# Tuning an antibody against a surface-adhesin protein E-like domain

A lone arginine is the only basic residue in a site otherwise made of largely hydrophobic strands, short helices and an acidic loop. The site belongs to the target, a bacterial surface-adhesin protein E-like domain-containing protein.

Target sequence: MKKVLVSLILAFILNSGQQVFAVNWVHVGTSESGNVNYLDLDSVEHDGDYAYSWYKVIIKDPDNELKQNGADSIKAKLVFNCSNRTYKLIKSISYDSQGRVILEAEDTEGFESITPNTTPERIFNRICTNQENTS

Starting antibody Fv: VH: EVQLVESGGGLVQPKGSLKLSCAASGFVFYIYHMNWVRQAPGKGLEWVARIDYFPAEYVTYYADSVKDRFTISRDDSQSMLYLQMNNLKTEDTAMYYCVRNRFRYWGQGTSVTVSS VL: DIQMTQSPASLSASVGETVTITCRASGNINGKLAWFQQKQGKSPQLLVYNANNLADGVPSRFSGSGSGTQYSLKINSLQPEDFGSYYCQHSYTPTVTFGGGTKLEIK

This is the structural model for those sequences.
């Protein structure tokens, strides 16, 4: 009964005529220092060999210097070249505990190889190799 | 303007320790991988170590010549890169450069001399 | 690790000459090769990245070429400011490697 109610509420929100884009954050890893990584599945876009996504890191490590300086989370926009297993960070946004933007940055440098056993690799495997939709 | 300023070099005895620092400014430090490169007097360039940016979980990489003796680290809140050098040898004598990834931006270097 | 063999180790040339420096990788580096210039007492400066892209502010008399394991830096019509040391570097993996260098001296 509770599962059915939650499903109806989500369907009602999506079908209400005032569209609110649902954010579908899926857990993609927890670092050894305890920071938690989520992929925004609703942000995933494909353009030929390229895949774009936002992900976020919740900074749980109390010894992390960004957290000690007031950052609670970071969002990053990545682009992947699915054909050659490379990626780059397009944009990064850091937030405080109240959700206010502390800093924005863009990386204009070129693509790099994906390092094994990192969050970029886990996202790559999910959106480039385990795609659920063909476009 | 991108700036990288190294410090902490000096004269040290063999088997001693030294910690190098690099102060970064003019860019958002935490979204860049960072490197140390060294150059012995009259010799070529030798890559020493890399630390990945925070989104890539700070993975570290070392040249075989320094592995287990050197530790690269960073403080993203202060835009600082570090190199902890332990069990120093005379062949570690060099100018040490702080270098932002893709190697466009280099510091001016800090000199390390390992001599009895 | 991928080793970089750079040649020649030293080179003498006159102003106005054209020179070529070569670099060979021990394995395929897929164009992830850079060239650096270092003048006496200064930090290295990036000249070329990804084999054939000139870095901003580098004169057009410099050009890079190559693929796979074989790469070259060509300097047309040498100027007095071009004398110094040159290094190739691969960045195909995070553990980068420099070539041994080429000292370019005035004849």
């Amino acid at each position: 009964m509770k599962k059915v109610l939650v499903s109806l509420i989500l369907a009602f929100i999506l079908n209400s005529g005032q569209q609110v884009f649902a954010v579908n954050w899926v857990h993609v890893g927890t670092s050894e220092s305890g920071n938690v990584n989520y992929l925004d599945l609703d942000s995933v876009e494909h353009d030929g060999d390229y895949a774009y996504s936002w992900y976020k890191v919740i900074i749980k490590d109390p010894d992390n210097e960004l957290k000690q300086n007031g950052a609670d989370s970071i969002k990053a926009k990545l682009v992947f070249n699915c054909s050659n297993r490379t990626y780059k960070l397009i944009k990064s946004i850091s937030y405080d505990s109240q959700g206010r933007v502390i800093l924005e940055a863009e990386d204009t440098e070129g693509f790099e190889s994906i390092t094994p056993n990192t969050t970029p690799e886990r996202i790559f495997n999910r959106i480039c190799t385990n795609q659920e939709n063909t476009s | 303007e991108v700036q990288l300023v190294e410090s902490g070099g000096g004269l040290v005895q063999p088997k001693g320790s030294l910690k190098l620092s690099c102060a970064a400014s003019g860019f958002v430090f935490y979204i860049y991988h960072m490197n140390w490169v060294r150059q012995a007097p009259g010799k070529g360039l030798e890559w020493v170590a890399r630390i990945d940016y925070f989104p890539a979980e700070y993975v570290t990489y070392y040249a075989d010549s320094v592995k287990d003796r050197f530790t690269i680290s960073r403080d993203d809140s202060q835009s600082m890169l570090y190199l902890q050098m332990n069990n120093l040898k005379t062949e570690d004598t060099a100018m040490y450069y702080c270098v932002r990834n893709r190697f466009r931006y280099w510091g001016q270097g800090t000199s390390v001399t390992v001599s009895s | 690790d991928i080793q970089m063999t750079q040649s020649p180790a030293s080179l003498s040339a006159s102003v106005g000459e054209t020179v070529t420096i070569t670099c060979r990788a021990s394995g395929n580096i897929n164009g992830k090769l850079a060239w650096f210039q270092q003048k006496q007492g200064k930090s290295p400066q990036l000249l070329v990245y990804n084999a054939n892209n000139l870095a901003d502010g580098v004169p057009s008399r410099f050009s890079g070429s190559g693929s796979g394991t074989q790469y070259s830096l060509k300097i047309n019509s040498l100027q007095p400011e071009d004398f110094g040391s040159y290094y190739c570097q691969h960045s195909y993996t995070p553990t980068v490697t420099f070539g041994g260098g080429t000292k370019l001296e005035i004849k």

All structures and outcomes here are computed, and none is measured. Residues are numbered sequentially along each chain, without an antibody numbering scheme. Each step alters the baseline, meaning the best design so far.

## Step 1

Q: Does the variant with heavy-chain F54P and light-chain Y92K hold the target more tightly?

A: Seemingly not; its predicted grip loosens. In CDR-H2, F54 rests against target V57, I59, L66 and I74, while proline reaches only L66. The lost hydrophobic cover may outweigh K92's new backbone hydrogen bond with target S113.

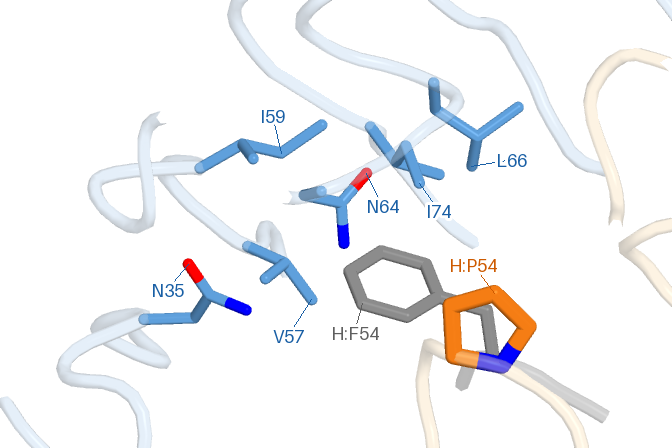
Heavy-chain F54P is shown near target V57, I59, L66 and I74, with the old side chain gray, the new orange and the target blue. Only one of the repeated predictions is pictured each time, with dashes for its possible hydrogen bonds; only those that persist from model to model count as bonds in the text.

## Step 2

Q: Do heavy-chain Y30F and light-chain Y92R strengthen binding?

A: No, predicted binding weakens. Without its hydroxyl, CDR-H1 residue 30 keeps target L66 and I74 but loses L103 and a hydrogen bond to S92. Light-chain residue 92 still only grazes target S113.

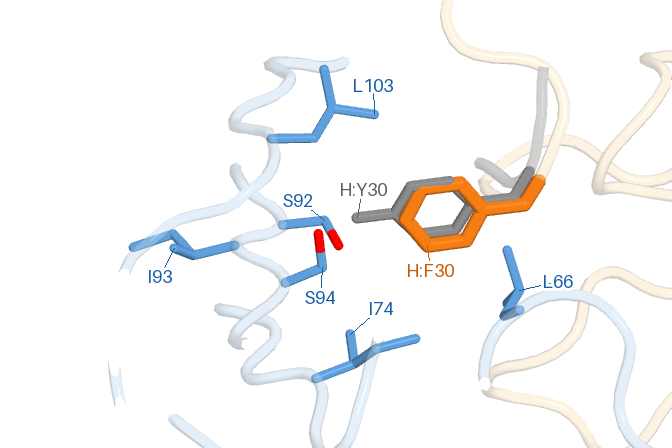
Heavy-chain Y30F appears with target L66, I74, S92 and L103.

## Step 3

Q: Were the antibody to carry heavy-chain D52R and Y58W, how would it fare?

A: Likely worse than the baseline. Where D52 makes little contact, R52 bonds with target Y87 and E112; residue 58 stays peripheral. However, heavy-chain Y53 loses its bond to target Y87, and F54 trades target V57 and I74 for Y55 and L78, suggesting a costly loop rearrangement.

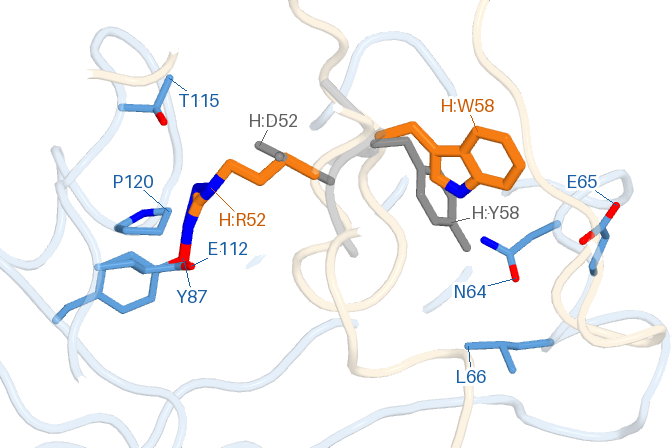
Heavy-chain D52R and Y58W appear with target E65, Y87 and E112.

## Step 4

Q: Assuming the heavy-chain V28T and N101R variant were built, would it beat the baseline?

A: Most likely, yes, and both substitutions carry forward. In CDR-H3, N101 only skims the acidic loop, whereas the longer, positive arginine forms salt bridges with target D107, E109 and E112. Residue 28 touches target A105 either way. Charge pairing is a plausible explanation, though neither substitution is tested alone.

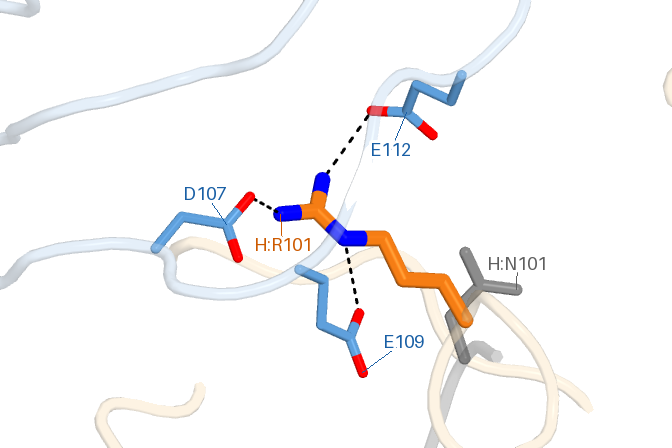
Heavy-chain N101R is drawn with target D107, E109 and E112.

## Step 5

Q: If the baseline acquires heavy-chain P55F and A56S, which way does binding move?

A: Downward, most likely. P55 touches target Y55 and P120; phenylalanine spans target Y55, I74, A76 and L89. Heavy-chain F54 gives up those last three, so the rings may be competing for one surface. Residue 56 moves from target T118 to N35.

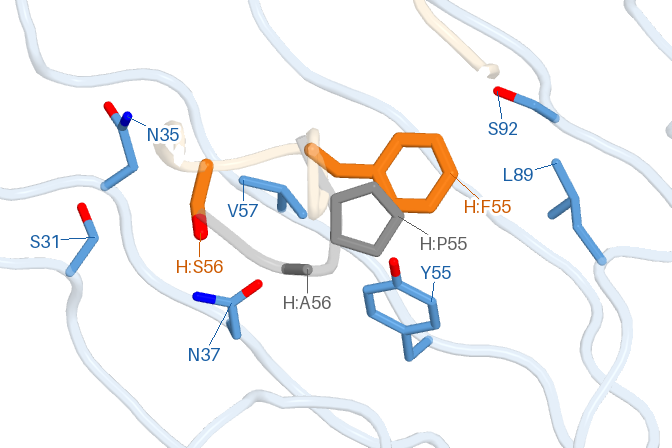
Heavy-chain P55F and A56S appear near target N35, Y55 and L89, with the old binder overlaid on the new pose.

## Step 6

Q: Does the heavy-chain Y30F and P55F variant hold on more tightly?

A: Seemingly not; its modelled grip loosens sharply. F55 covers much of the hydrophobic sheet, but the antibody shifts. Residue 30 loses target L66, I74 and the S92 hydrogen bond, while heavy-chain D52 loses its bond to target T115.

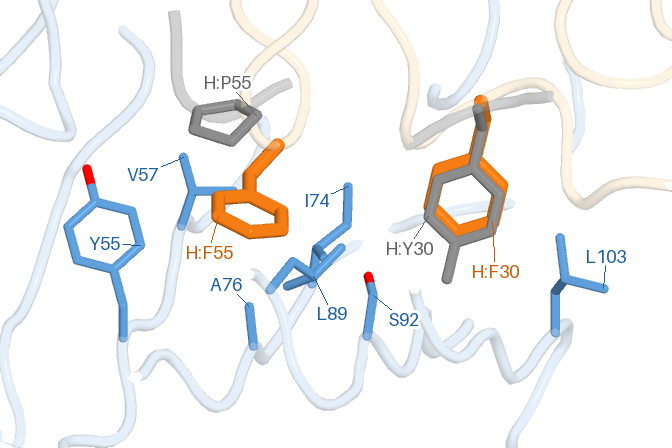
Heavy-chain P55F and Y30F appear near target Y55, S92 and L103, with the old binder overlaid on the new pose.

## Step 7

Q: Do heavy-chain P55L and A56V strengthen binding?

A: No, predicted binding gets much weaker. L55 meets target Y55, V57 and A76, and V56 leaves target T118 for N35, V57 and I59. Heavy-chain F54 again loses target I74, A76 and L89, and leucine takes over only A76, perhaps leaving the sheet poorly covered.

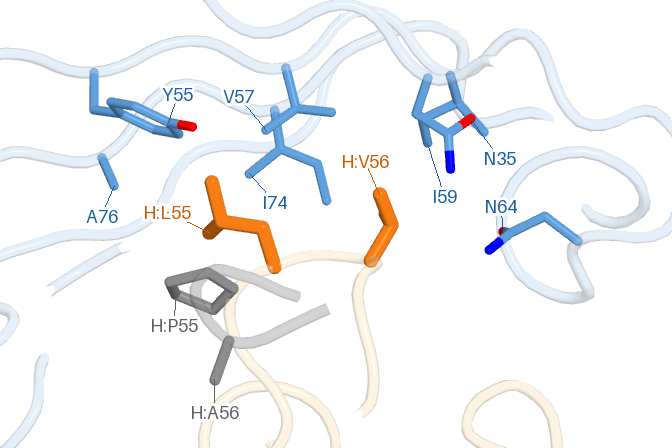
Heavy-chain P55L and A56V are drawn with target N35, Y55, V57 and A76.

## Step 8

Q: Were the antibody to carry heavy-chain Y53H and P55F, how would it fare?

A: Likely better, and this becomes the baseline. H53 preserves tyrosine's hydrogen bonds to target Y87 and E112 but vacates L89. F55 covers target Y55, V57, I74, A76, L89 and S92, while heavy-chain F54 settles against target I59 and L66. The smaller histidine may leave room for both phenylalanines, unlike the tyrosine in steps 5 and 6.

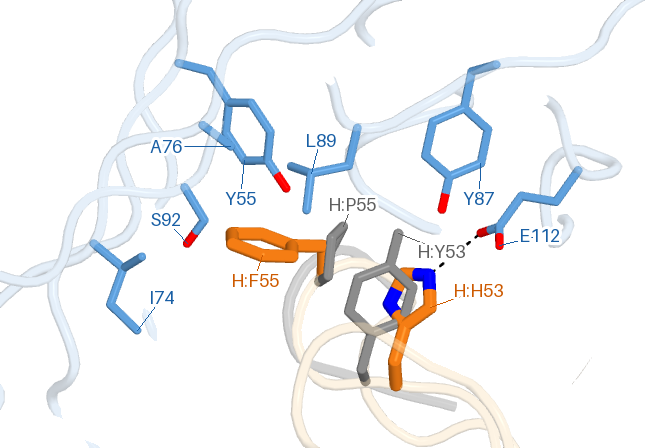
Heavy-chain P55F and Y53H appear with target Y55, Y87, L89 and E112.

## Step 9

Q: Assuming the heavy-chain Y30N and D52S variant were built, would it beat the baseline?

A: Probably not; it would fall far short. Y30 lies against target L66, S92 and L103, whereas small, polar asparagine only brushes L66. S52 loses aspartate's hydrogen bond to target T115. Both replacements seem too short.

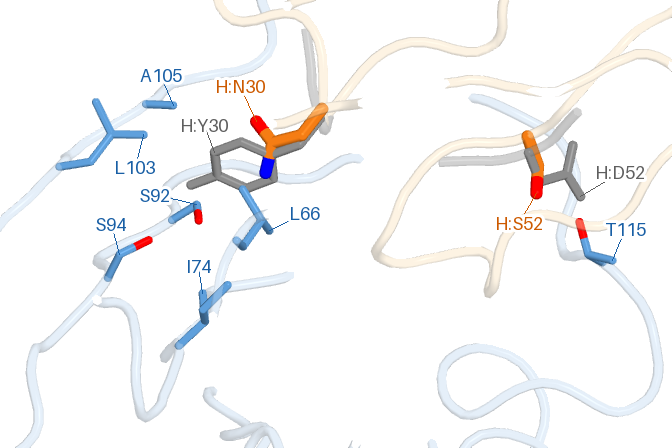
Heavy-chain Y30N and D52S are shown with target L66, S92, L103 and T115.

## Step 10

Q: If the baseline acquires heavy-chain H53L and E57A, which way does binding move?

A: Steeply downward, most likely. In the baseline, H53 hydrogen-bonds to target Y87 and E112, while E57 bonds to target T119 and pairs with R122, the site's lone arginine. Nonpolar side chains cannot do this, but the variant's placement is too uncertain to describe new contacts.

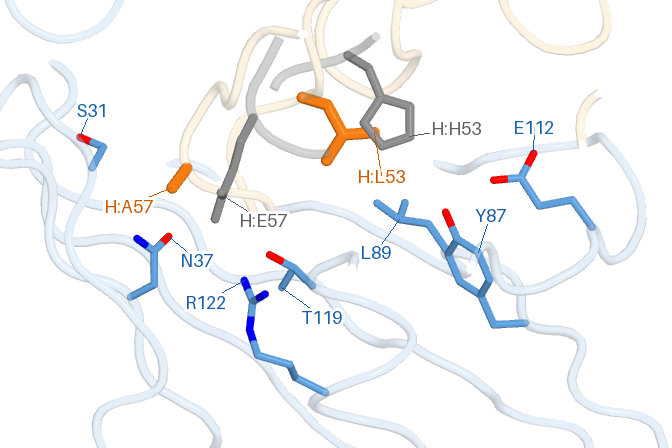
Heavy-chain E57A and H53L appear with target Y87, E112, T119 and R122.

## Step 11

Q: Does the heavy-chain Y30V and V59H variant grip more tightly?

A: Seemingly not; its predicted hold is far looser. Valine loses target S92 and L103 and scarcely reaches L66, while residue 59 keeps target T115. Hydrophobicity without reach appears insufficient at position 30.

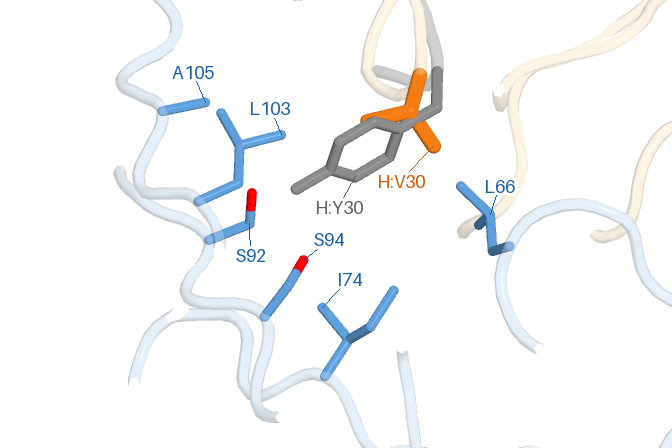
Heavy-chain Y30V is drawn with target L66, S92 and L103.

## Step 12

Q: Do heavy-chain A56Y and R102I strengthen binding?

A: No, computed binding weakens. Y56 adds packing against target Y87, T115, T118 and P120, but heavy-chain D52 and H53 lose their bonds to target T115 and E112. I102 still touches target E109, yet lacks arginine's charge and its bond to the target F111 backbone. These polar losses may outweigh the packing.

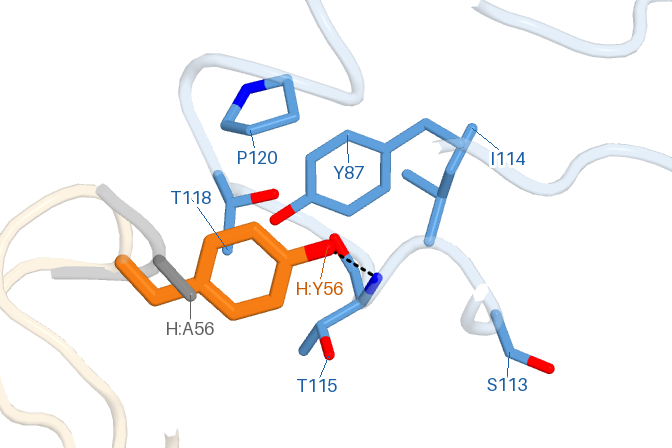
Heavy-chain A56Y appears with target Y87, T115, T118 and P120.

## Step 13

Q: Were the antibody to carry heavy-chain H53Y and R101N, how would it fare?

A: Likely far worse than the baseline. N101 forfeits the salt bridges to the acidic loop. Y53 abandons target Y87 and E112, and heavy-chain F54 slips off target V57 and I59, consistent with crowding when tyrosine accompanies both phenylalanines.

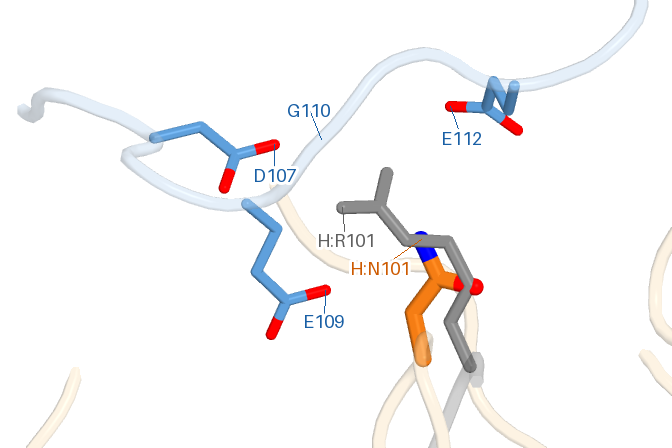
Heavy-chain R101N is shown with target D107, E109 and E112.

## Step 14

Q: Assuming the heavy-chain F55P and R101N variant were built, would it beat the baseline?

A: Probably not; it would trail badly. Phenylalanine's broad coverage shrinks to contact with target L89 and a backbone hydrogen bond with target Y55. N101 offers a hydrogen bond to target E112 in place of the salt bridges. Both losses plausibly matter.

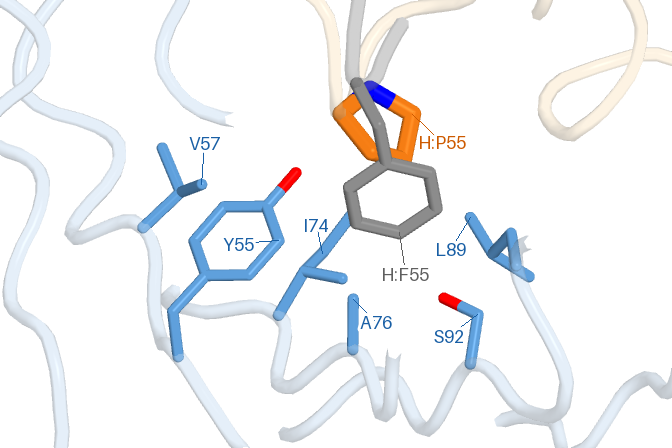
Heavy-chain F55P appears with target Y55, I74, A76 and L89.

## Step 15

Q: If the baseline acquires heavy-chain F54Y and F55L, which way does binding move?

A: Far downward, most likely. Y54 gains target L89 and a hydrogen bond to S92 but leaves I59 and L66. L55 keeps only target Y55 among its old partners, turning toward L78, Y87 and P120. This pair seems to fit the hydrophobic surface less well.

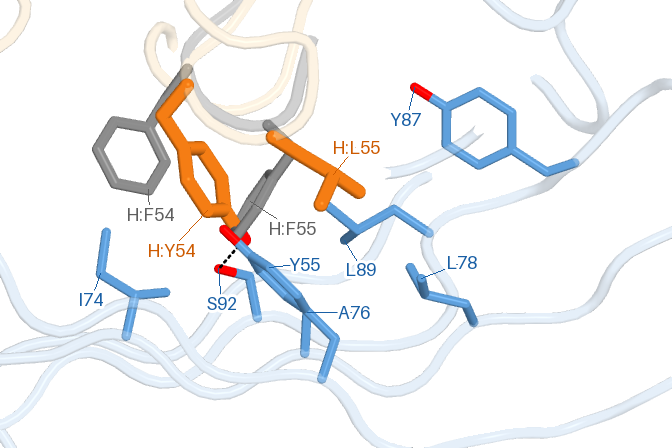
Heavy-chain F55L and F54Y are drawn with target Y55, L78, Y87 and S92.

## Step 16

Q: Does the heavy-chain Y30F and D52E variant hold on more tightly?

A: Seemingly yes, by prediction, and both substitutions are kept. F30 gives up target S92 but adds I74 to L66 and L103. The longer E52 retains the hydrogen bond to target T115 and also leans against it. Since Y30F accompanies setbacks in steps 2 and 6, its value may depend on context, or the gain may come from D52E.

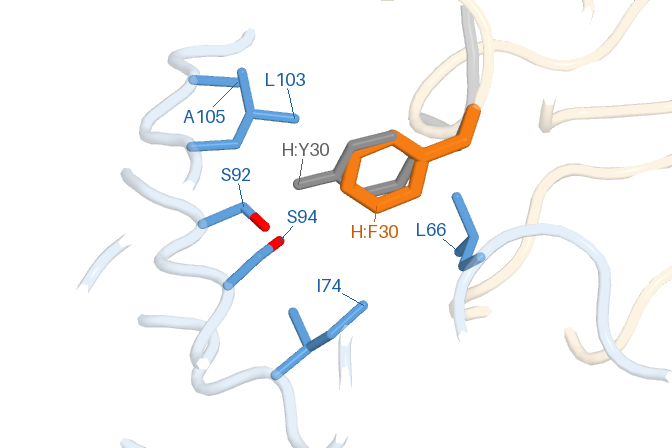
Heavy-chain Y30F is shown with target L66, I74, S92 and L103.

## What the target wants

The step 16 design is the best overall and is predicted to bind far better than the start. It carries heavy-chain V28T, Y30F, D52E, Y53H, P55F and N101R.

Final sequence: VH: EVQLVESGGGLVQPKGSLKLSCAASGFTFFIYHMNWVRQAPGKGLEWVARIEHFFAEYVTYYADSVKDRFTISRDDSQSMLYLQMNNLKTEDTAMYYCVRRRFRYWGQGTSVTVSS VL: DIQMTQSPASLSASVGETVTITCRASGNINGKLAWFQQKQGKSPQLLVYNANNLADGVPSRFSGSGSGTQYSLKINSLQPEDFGSYYCQHSYTPTVTFGGGTKLEIK

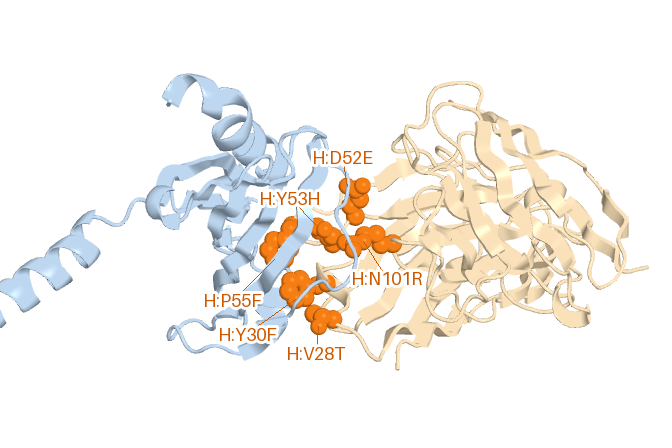
The final complex shows the target in pale blue and the binder in pale orange, with substituted side chains as orange spheres.

The predictions favor an interface carried by the heavy chain. Large aromatic side chains at positions 30, 54 and 55 cover the hydrophobic surface around target V57, L66, I74 and L89, with compact, hydrogen-bonding H53 alongside. Heavy-chain arginines 100 to 102 meet the acidic loop of target D107, E109 and E112. Heavy-chain E52 bonds to target T115, and E57 to target T119 and R122.

Because the substitutions come in pairs, individual effects remain inferences. The predictions disfavor heavy-chain variants that shrink position 30, replace either phenylalanine at 54 and 55, combine Y53 with F55, enlarge A56, or remove the charge at 57, 101 or 102. New contacts often fail to pay when neighboring residues lose theirs.